# Designing a minibinder against a Clostridium phage-related protein

A surface that mixes acidic side chains, hydrophobic patches and an exposed β-strand sets a binder several chemical problems at once. Charged and backbone groups that lose their water need new partners, while nonpolar groups need a close fit. This site belonged to a phage-related protein from Clostridium, of which the sequence may be a single domain. All structures and binding outcomes here were computed by a structure prediction model, and none was measured.

Target sequence: MKDKYTFPAVFEREENQYCVNFPDLGCATFGDNLDEAMYMAKDLLEGYLWGLEDEGEKIPAATNPEDVKVTKGQFVVPITAHMVDIRNEMMNKSVNKNVTLPRWLNKIAEENKINFSQVLQSAIKERLNIRN

Starting 79-residue binder: SDAEKIARALRQAPIESPDGDVEKLKKRRLSVALDKFLERQPGNTYTFEAFTRERTYRLRGRLEDDGSLYIEEIEEIDQ

The predicted pose of the binder on its target:
């Protein structure tokens, strides 16, 4: 599993906007200006590759920028994904867990305005000796 | 590419939906990925993902000849 991937993106200006696609990956995005399009291209690449990693799918080989076929008005920009930050970001996202409690315990907890999520997190960390 | 056509339709062209909630997607910084769940159906219908880092939507829609996109289904999915 690599920490960095570089893929060619094809940019095309349409009026005052830029369309961006990655020919190797079948994904696309856009920006209202070049700076936004560059941001969105990196954001898309990192998110898409993370999705492939999370699903256990193979990341395809990148085409060299000079080998990408473009038409008039298009240009190629190599985009680099840095995978460490997005992996950490996605692992820190909250997930829903469906749990059940004895009715008497749930009643007491609600009457005392217990934060179930916070208590559950603390209990898991303590059980597993996780300090953060 | 088909992903590029759909991304353009989500951004620029009118989007029609039975529920009317899809117009909020046009104002988001969204990206489109077809290859993860790409399913092309008869009638120029696509199943695709549109996403940010915070949210992912799975959509089924029909791309009309005039470039408009009619969304038949939308489901927010967990990442």
């Amino acid at each position: 599993m690599k920490d960095k991937y570089t893929f060619p993106a094809v940019f095309e200006r349409e009026e005052n906007q830029y369309c961006v696609n990655f020919p190797d990956l079948g994904c696309a995005t856009f920006g209202d200006n070049l700076d936004e399009a560059m941001y969105m291209a990196k954001d898309l690449l990192e998110g898409y590759l993370w999705g492939l990693e999370d699903e256990g799918e193979k990341i395809p080989a990148a085409t060299n920028p000079e080998d990408v076929k473009v038409t008039k008005g298009q240009f190629v920009v190599p985009i680099t994904a840095h995978m460490v930050d997005i992996r950490n970001e996605m692992m820190n996202k909250s997930v829903n867990k469906n749990v059940t409690l004895p009715r008497w315990l749930n009643k007491i907890a609600e009457e005392n305005k217990i934060n179930f999520s916070q208590v559950l997190q603390s209990a898991i960390k303590e059980r597993l000796n996780i300090r953060n | 590419s088909d992903a590029e056509k759909i991304a353009r339709a989500l951004r620029q062209a009118p989007i029609e939906s039975p529920d009317g909630d899809v117009e909020k997607l046009k104002k988001r910084r969204l990206s489109v990925a077809l290859d993860k769940f790409l399913e092309r159906q008869p009638g120029n219908t696509y199943t695709f993902e549109a996403f940010t880092r915070e949210r992912t939507y799975r959509l089924r829609g029909r791309l009309e000849d005039d470039g408009s996109l009619y969304i038949e289904e939308i489901e927010e999915i967990d990442q």

Initially, the binder's first helix lay across the target's sheet, its first strand paired with target G26 and A28, and its R53 loop reached the target's acidic helices. Each design was made from, and compared with, the running best. Residues below are the binder's unless labelled as the target's.

## A3->V/L30->I/K36->I

Predicted binding was improved, and this design became the running best. In the first helix, A3 had touched target C27, whereas the larger valine covered target G26, C27 and A28, plausibly filling space over these small residues. I30 kept the backbone hydrogen bond to target T29, position 36 stayed marginal, and E4 gained contact with target N21. No mutation could be credited alone.

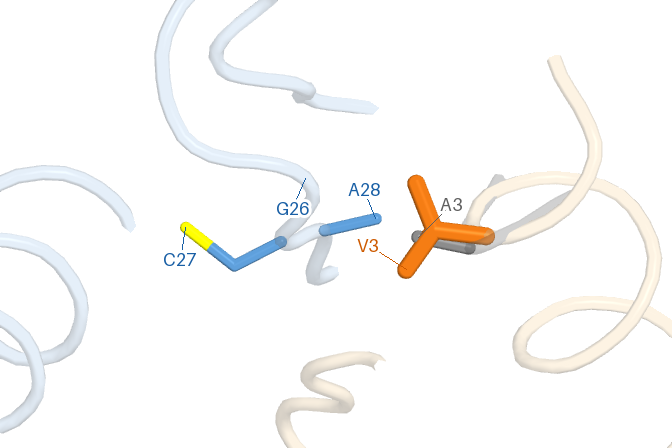
A3->V beside target G26, C27 and A28, with the old side chain gray, the new one orange and target residues blue. Only one of the repeated predictions is pictured each time, with dashes for its possible hydrogen bonds; the description keeps to bonds found in a majority of the models.

## R8->Y/I30->E/V32->T

The calculation strongly disfavored this design, and could not place it reliably. R8 had formed a salt bridge with target E14, which tyrosine cannot replace. I30 and V32 had hydrogen-bonded through their backbones to target T29 and A28, and polar replacements may have unsettled that segment.

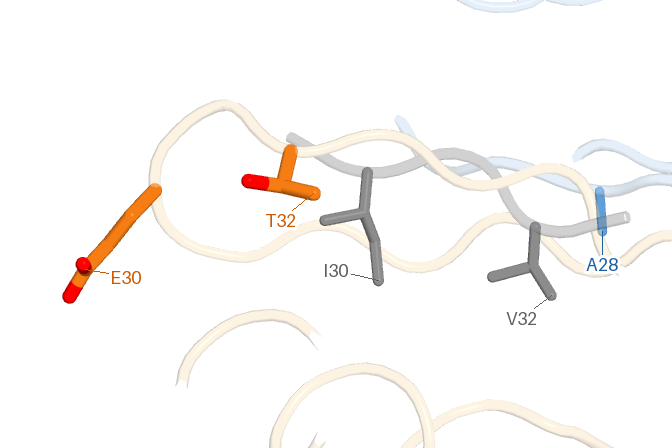
I30->E/V32->T laid onto the earlier pose, with target A28.

## R29->K/A33->S/E73->S

Predicted binding was essentially unchanged, so the running best stayed. In its loop, K29 preserved arginine's salt bridge to target E36 and contact with target M40, and added a bridge to target D32. S33, on the first strand, touched target C27 as well as target Y48. Position 73 had no steady contact either way.

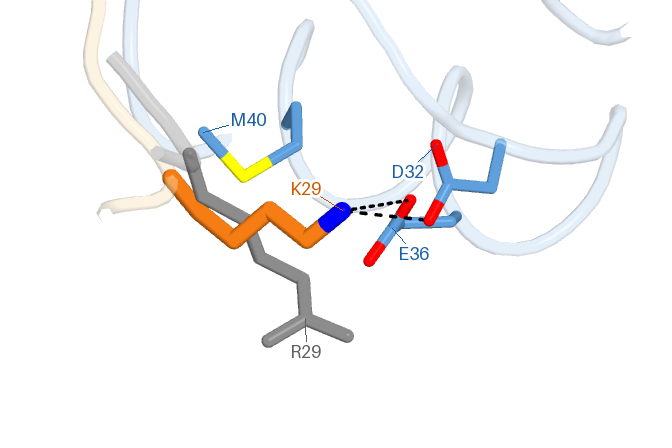
R29->K with target D32, E36 and M40.

## E4->D/R29->L/A33->Y

This design was expected to be a much weaker binder, and its pose was uncertain. Aspartate shortened a side chain that had reached target C19 and N21, and leucine removed the charge paired with target E36. Tyrosine may also have been too bulky where alanine had met target Y48.

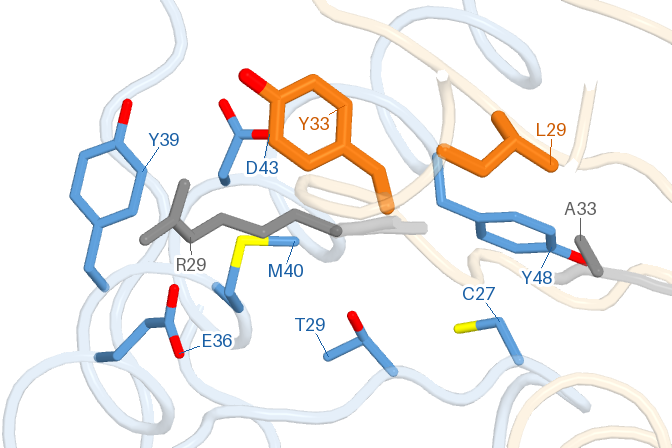
A33->Y/R29->L laid onto the earlier pose, with target C27, T29, E36, Y39, M40, D43 and Y48.

## E4->W/R8->N/F51->I

Predicted binding was sharply reduced, with no dependable binding geometry. Tryptophan put a large ring where E4 had hydrogen-bonded to target N21, and asparagine gave up the salt bridge to target E14. On the second strand, isoleucine replaced the ring that had rested against target L44. Any of these could have contributed.

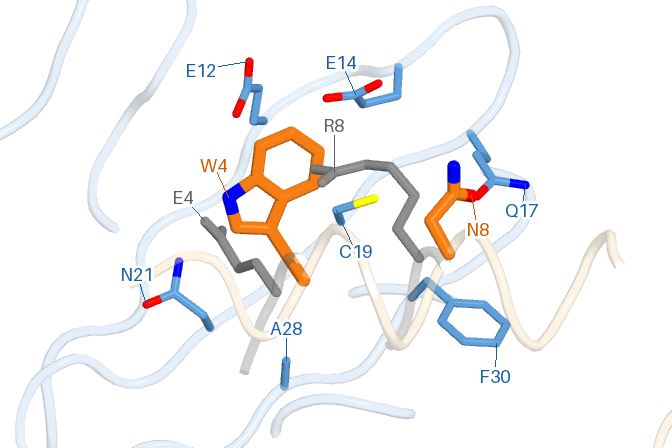
E4->W/R8->N with target E12, E14, Q17, C19, N21, A28 and F30.

## R11->H/R29->E/I30->K

The design was far inferior by the score, and no trustworthy complex emerged. Helical R11 had engaged target Q17, F30 and D32, and histidine is shorter and mostly neutral. Glutamate at 29 probably turned attraction to target E36 into repulsion. The effect of lysine at 30, previously a backbone contact, could not be separated.

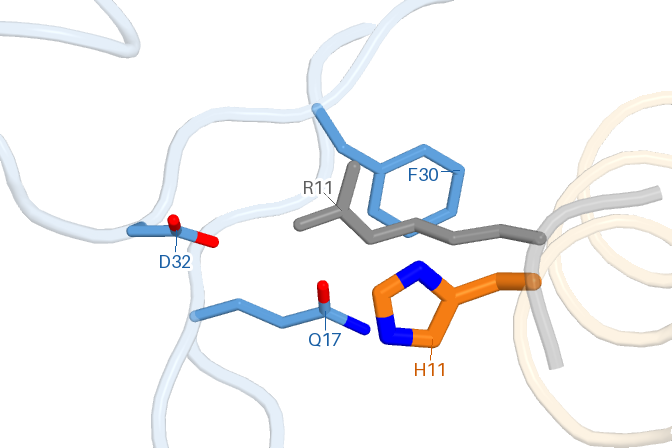
R11->H laid onto the earlier pose, with target Q17, F30 and D32.

## R8->N/R53->L/Q79->N

A large loss of predicted binding followed, leaving the binder's position unresolved. In the running best, R8 paired with target E14, R53 hydrogen-bonded to target Y39, and terminal Q79 hydrogen-bonded to target K93. Removing two positive charges likely suited this acidic surface poorly.

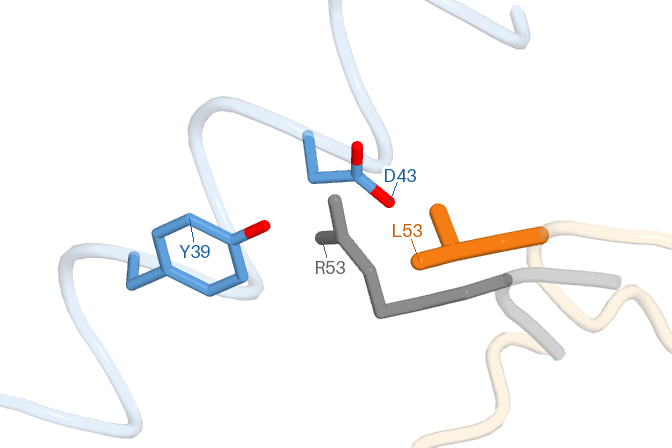
R53->L with target Y39 and D43.

## I30->L/S31->R/A33->L

These mutations were heavily disfavored by the calculation, which found no convincing pose. S31 had hydrogen-bonded to target T29 beside target L44, and A33 had sat against target Y48. Two much larger side chains on this strand may have crowded the interface. Leucine at 30 had been accommodated in the starting design, making it a less likely cause.

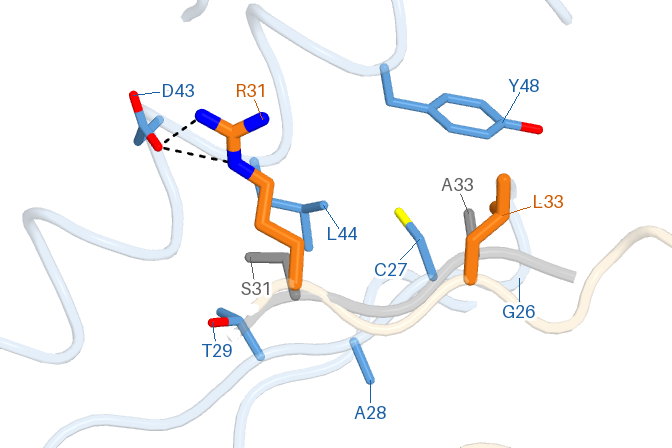
S31->R/A33->L with target G26, C27, A28, T29, D43, L44 and Y48.

## E4->A/R8->S/S31->T

Predicted binding fell steeply, and the complex was poorly defined. Alanine and serine removed the groups that had bonded to target N21 and E14. Threonine retained a hydroxyl for target T29, but its extra methyl may have fitted badly near target L44.

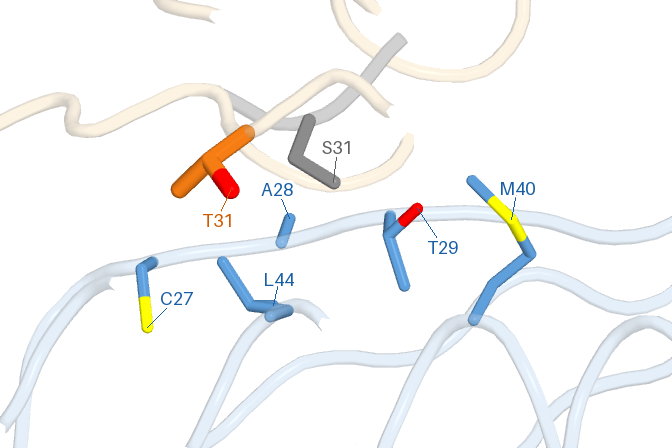
S31->T with target C27, A28, T29, M40 and L44.

## A7->G/V32->I/R53->Q

The model expected a far weaker binder and could not settle on a placement. Glycine removed the methyl touching target F30 and may have loosened the first helix. Isoleucine enlarged the residue paired with target A28, while glutamine removed the charge from the side chain that had contacted target Y39.

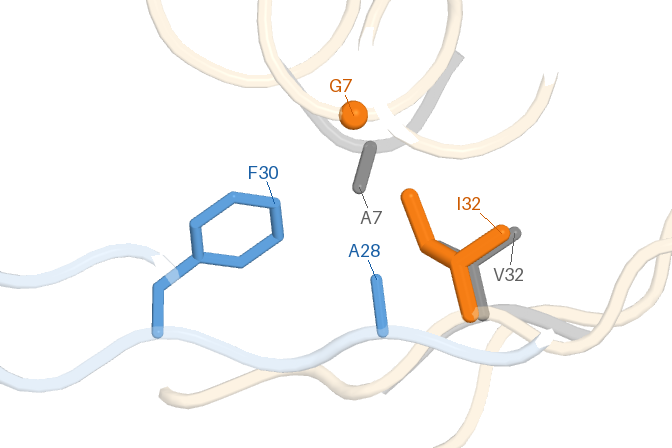
V32->I/A7->G with target A28 and F30.

## E4->M/V32->Y/Q79->E

By the score, this design was greatly inferior, and its docking was unreliable. Methionine could not reproduce glutamate's hydrogen bond to target N21, and tyrosine's bulk may have disturbed strand pairing at target A28. Glutamate at 79 could in principle have paired with target K93, but it added negative charge against an acidic protein.

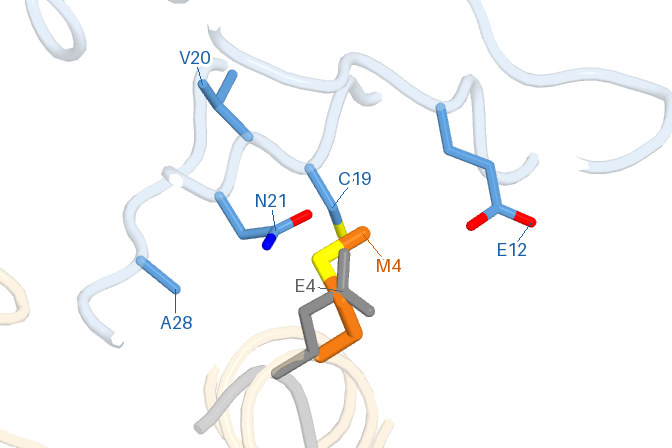
E4->M with target E12, C19, V20, N21 and A28.

## V32->L/L34->D/R53->Y

Predicted binding was greatly reduced, with no credible pose. V32 and L34 had supplied the backbone pairing with target A28 and G26. Aspartate is a poor strand former and may have disrupted it. Tyrosine also removed the positive charge near target Y39.

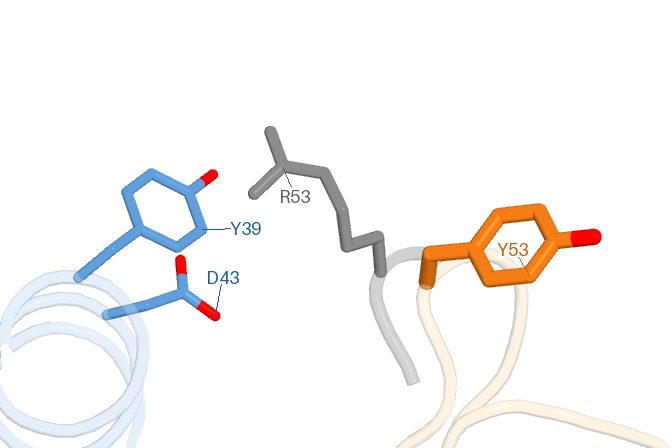
R53->Y laid onto the earlier pose, with target Y39 and D43.

## R29->K/A33->S/T52->N

The calculation favored this design, which became the running best. K29 kept the contacts with target E36 and M40, S33 added target C27 to target Y48, and R53 gained contact with target I86. The same first two mutations had been neutral alongside E73->S, which suggested a role for N52. It had no steady target contact, so any benefit was presumably indirect, perhaps through the adjacent R53 loop.

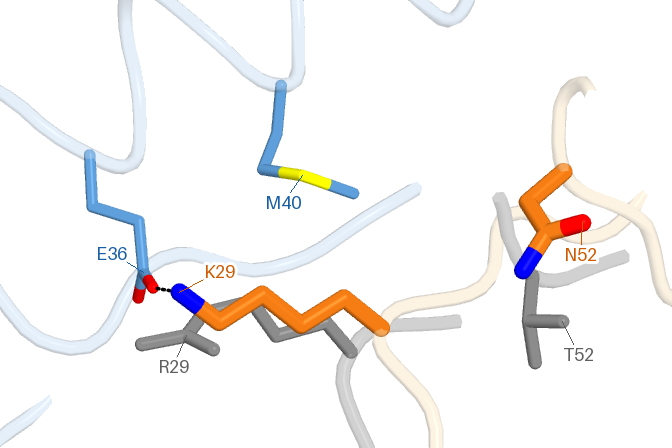
R29->K/T52->N with target E36 and M40.

## R11->S/K29->R/Q79->W

No clear change in predicted binding resulted, and the mutations were not carried forward. S11 lost the salt bridge to target D32 but still contacted target Q17 and F30. R29 kept the bridge to target E36, and W79 traded a hydrogen bond to target K93 for packing against target W50. R8 gained a bridge to target E12, so gains may have offset losses.

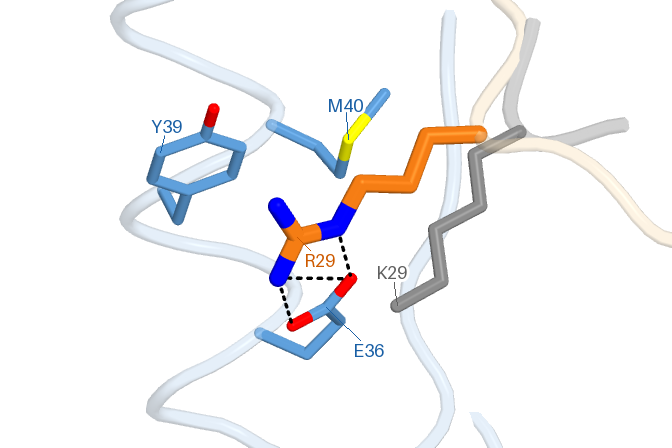
K29->R with target E36, Y39 and M40.

## K24->E/I30->L/I36->K

This design was superior by the score and became the running best. Positions 30 and 36 returned to their starting residues. I36 had made no steady contact, whereas K36 formed a salt bridge with target E55, a plausible source of the gain. L30 only grazed target T29, and position 24, in the second helix, stayed off the interface. A7 gained contact with target A28 and T29, while R11 lost its hydrogen bond to target Q17 and K29 its packing against target E36 and M40.

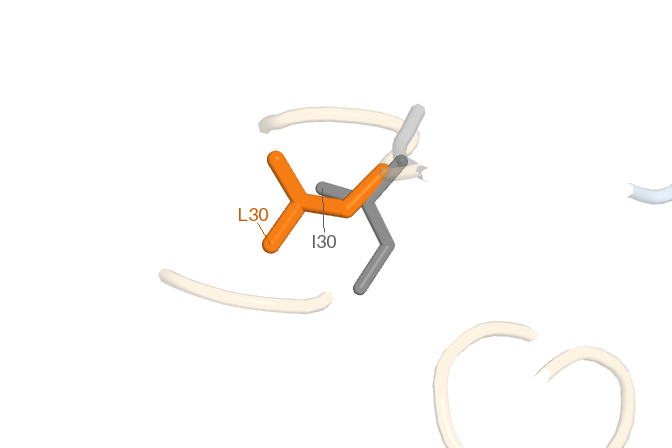
I30->L, with no target residue close enough to be drawn.

## E4->V/V22->I/R28->Q

Predicted binding stayed about level, so the running best was retained. V4 still lay against target C19 and N21. It gave up the hydrogen bond to target N21 but relieved a like-charge approach to target E12, effects that may have cancelled. Positions 22 and 28, in the second helix, made no steady contacts.

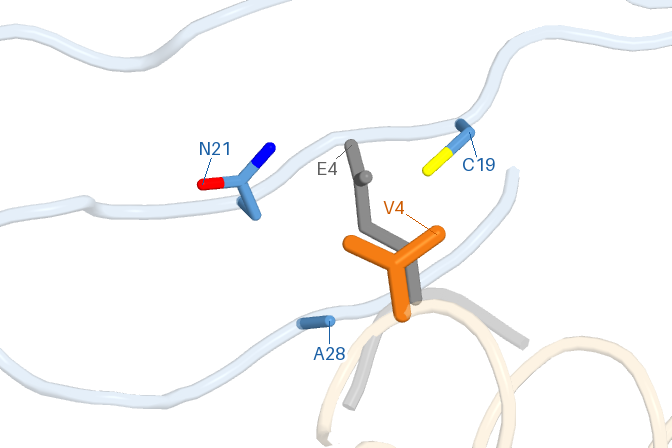
E4->V with target C19, N21 and A28.

## E4->V/R28->Q/D78->P

The calculation showed no real preference, and the running best stood. V4 again covered target C19 and N21, while Q28 and P78 stayed clear of the target. This repeat indicated that position 4 needed neither its charge nor its hydrogen bond in this background.

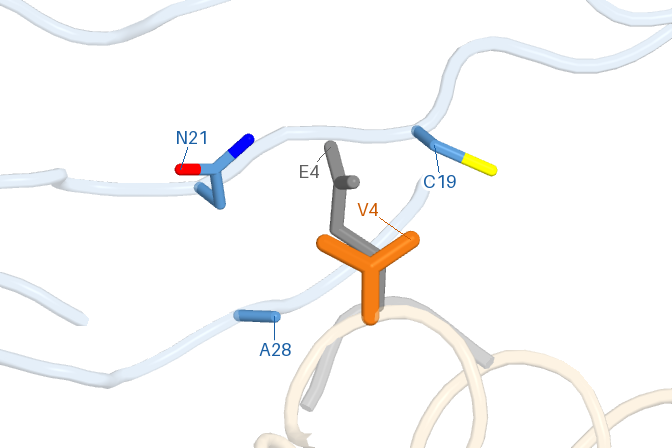
E4->V beside target C19, N21 and A28.

## L30->S/L34->H/R53->K

This was expected to be a much weaker binder, although it kept a defined pose. R53 had bridged target D43, E46 and E89, and lysine lost target E89, perhaps because its amine spans less than a guanidinium group. H34 retained the pairing with target G26, and S30 remained marginal. A7 lost contact with target A28 and T29, and R11 its hydrogen bond to the backbone of target F30, so the changes extended beyond one loop.

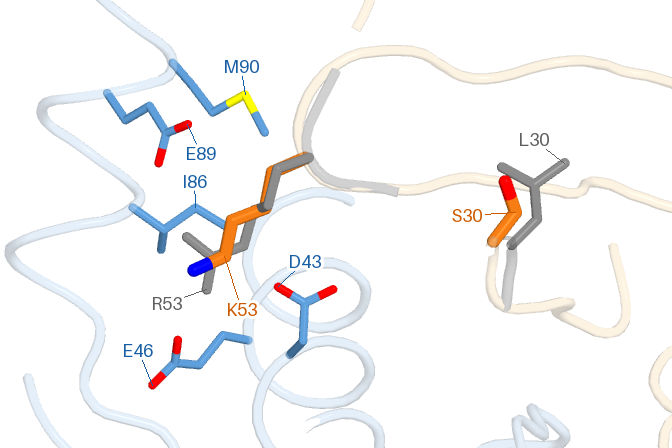
R53->K/L30->S with target D43, E46, I86, E89 and M90.

## Q12->N/F51->L/E54->Q

Predicted binding was reduced, and the design was set aside. N12 kept the hydrogen bond to target Q17 but no longer reached target F30, and L51 lost phenylalanine's contact with target L44. Q54 gained a backbone hydrogen bond to target K93, which apparently did not compensate for the lost packing.

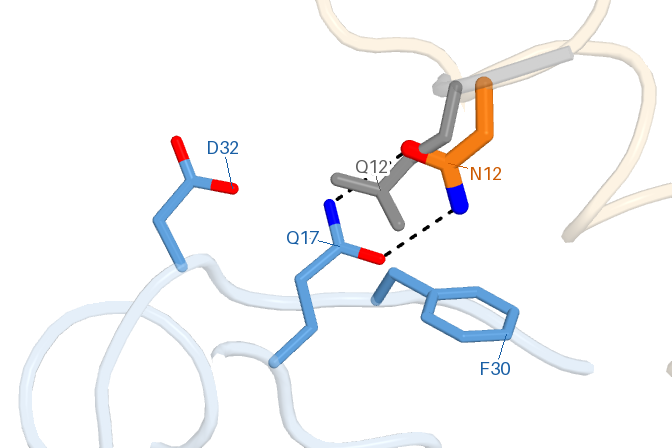
Q12->N with target Q17, F30 and D32.

## The final design

The overall best came from K24->E/I30->L/I36->K. Its net mutations were A3->V/K24->E/R29->K/A33->S/T52->N. Predicted binding was greatly improved over the start, and the interface was modelled with confidence.

Final sequence: SDVEKIARALRQAPIESPDGDVEELKKRKLSVSLDKFLERQPGNTYTFEAFNRERTYRLRGRLEDDGSLYIEEIEEIDQ

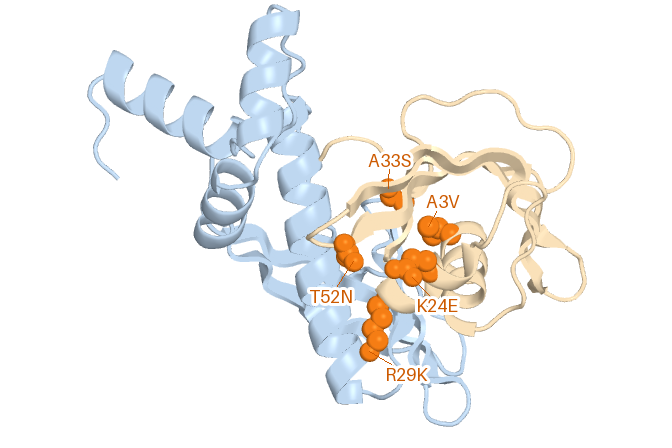
The final complex, with the target pale blue, the binder pale orange and side chains that differ from the start as orange spheres.

## What the predictions favor at this site

The predictions favored a strand paired through V32 and L34 with target A28 and G26, with small residues at 31 and 33. S31 hydrogen-bonded to target T29, and alanine or serine fitted against target Y48. Close packing surrounded this strand: V3 and A7 over target residues G26 to T29, Q12 against target F30, and F51 against target L44.

Positive side chains suited the acidic rim: R8 for target E14, lysine or arginine at 29 for target E36, K36 for target E55, and R53 for target D43, E46 and E89. Position 4 accepted glutamate or valine, and position 11 tolerated serine in one combination.

Changes to avoid were replacing R8, V32, L34 or R53, enlarging 31, putting bulk at 33, removing the positive charge at 29, and shortening Q12 and F51 together. Because mutations always came in groups, these preferences were inferences from patterns, and none isolated a single residue's effect.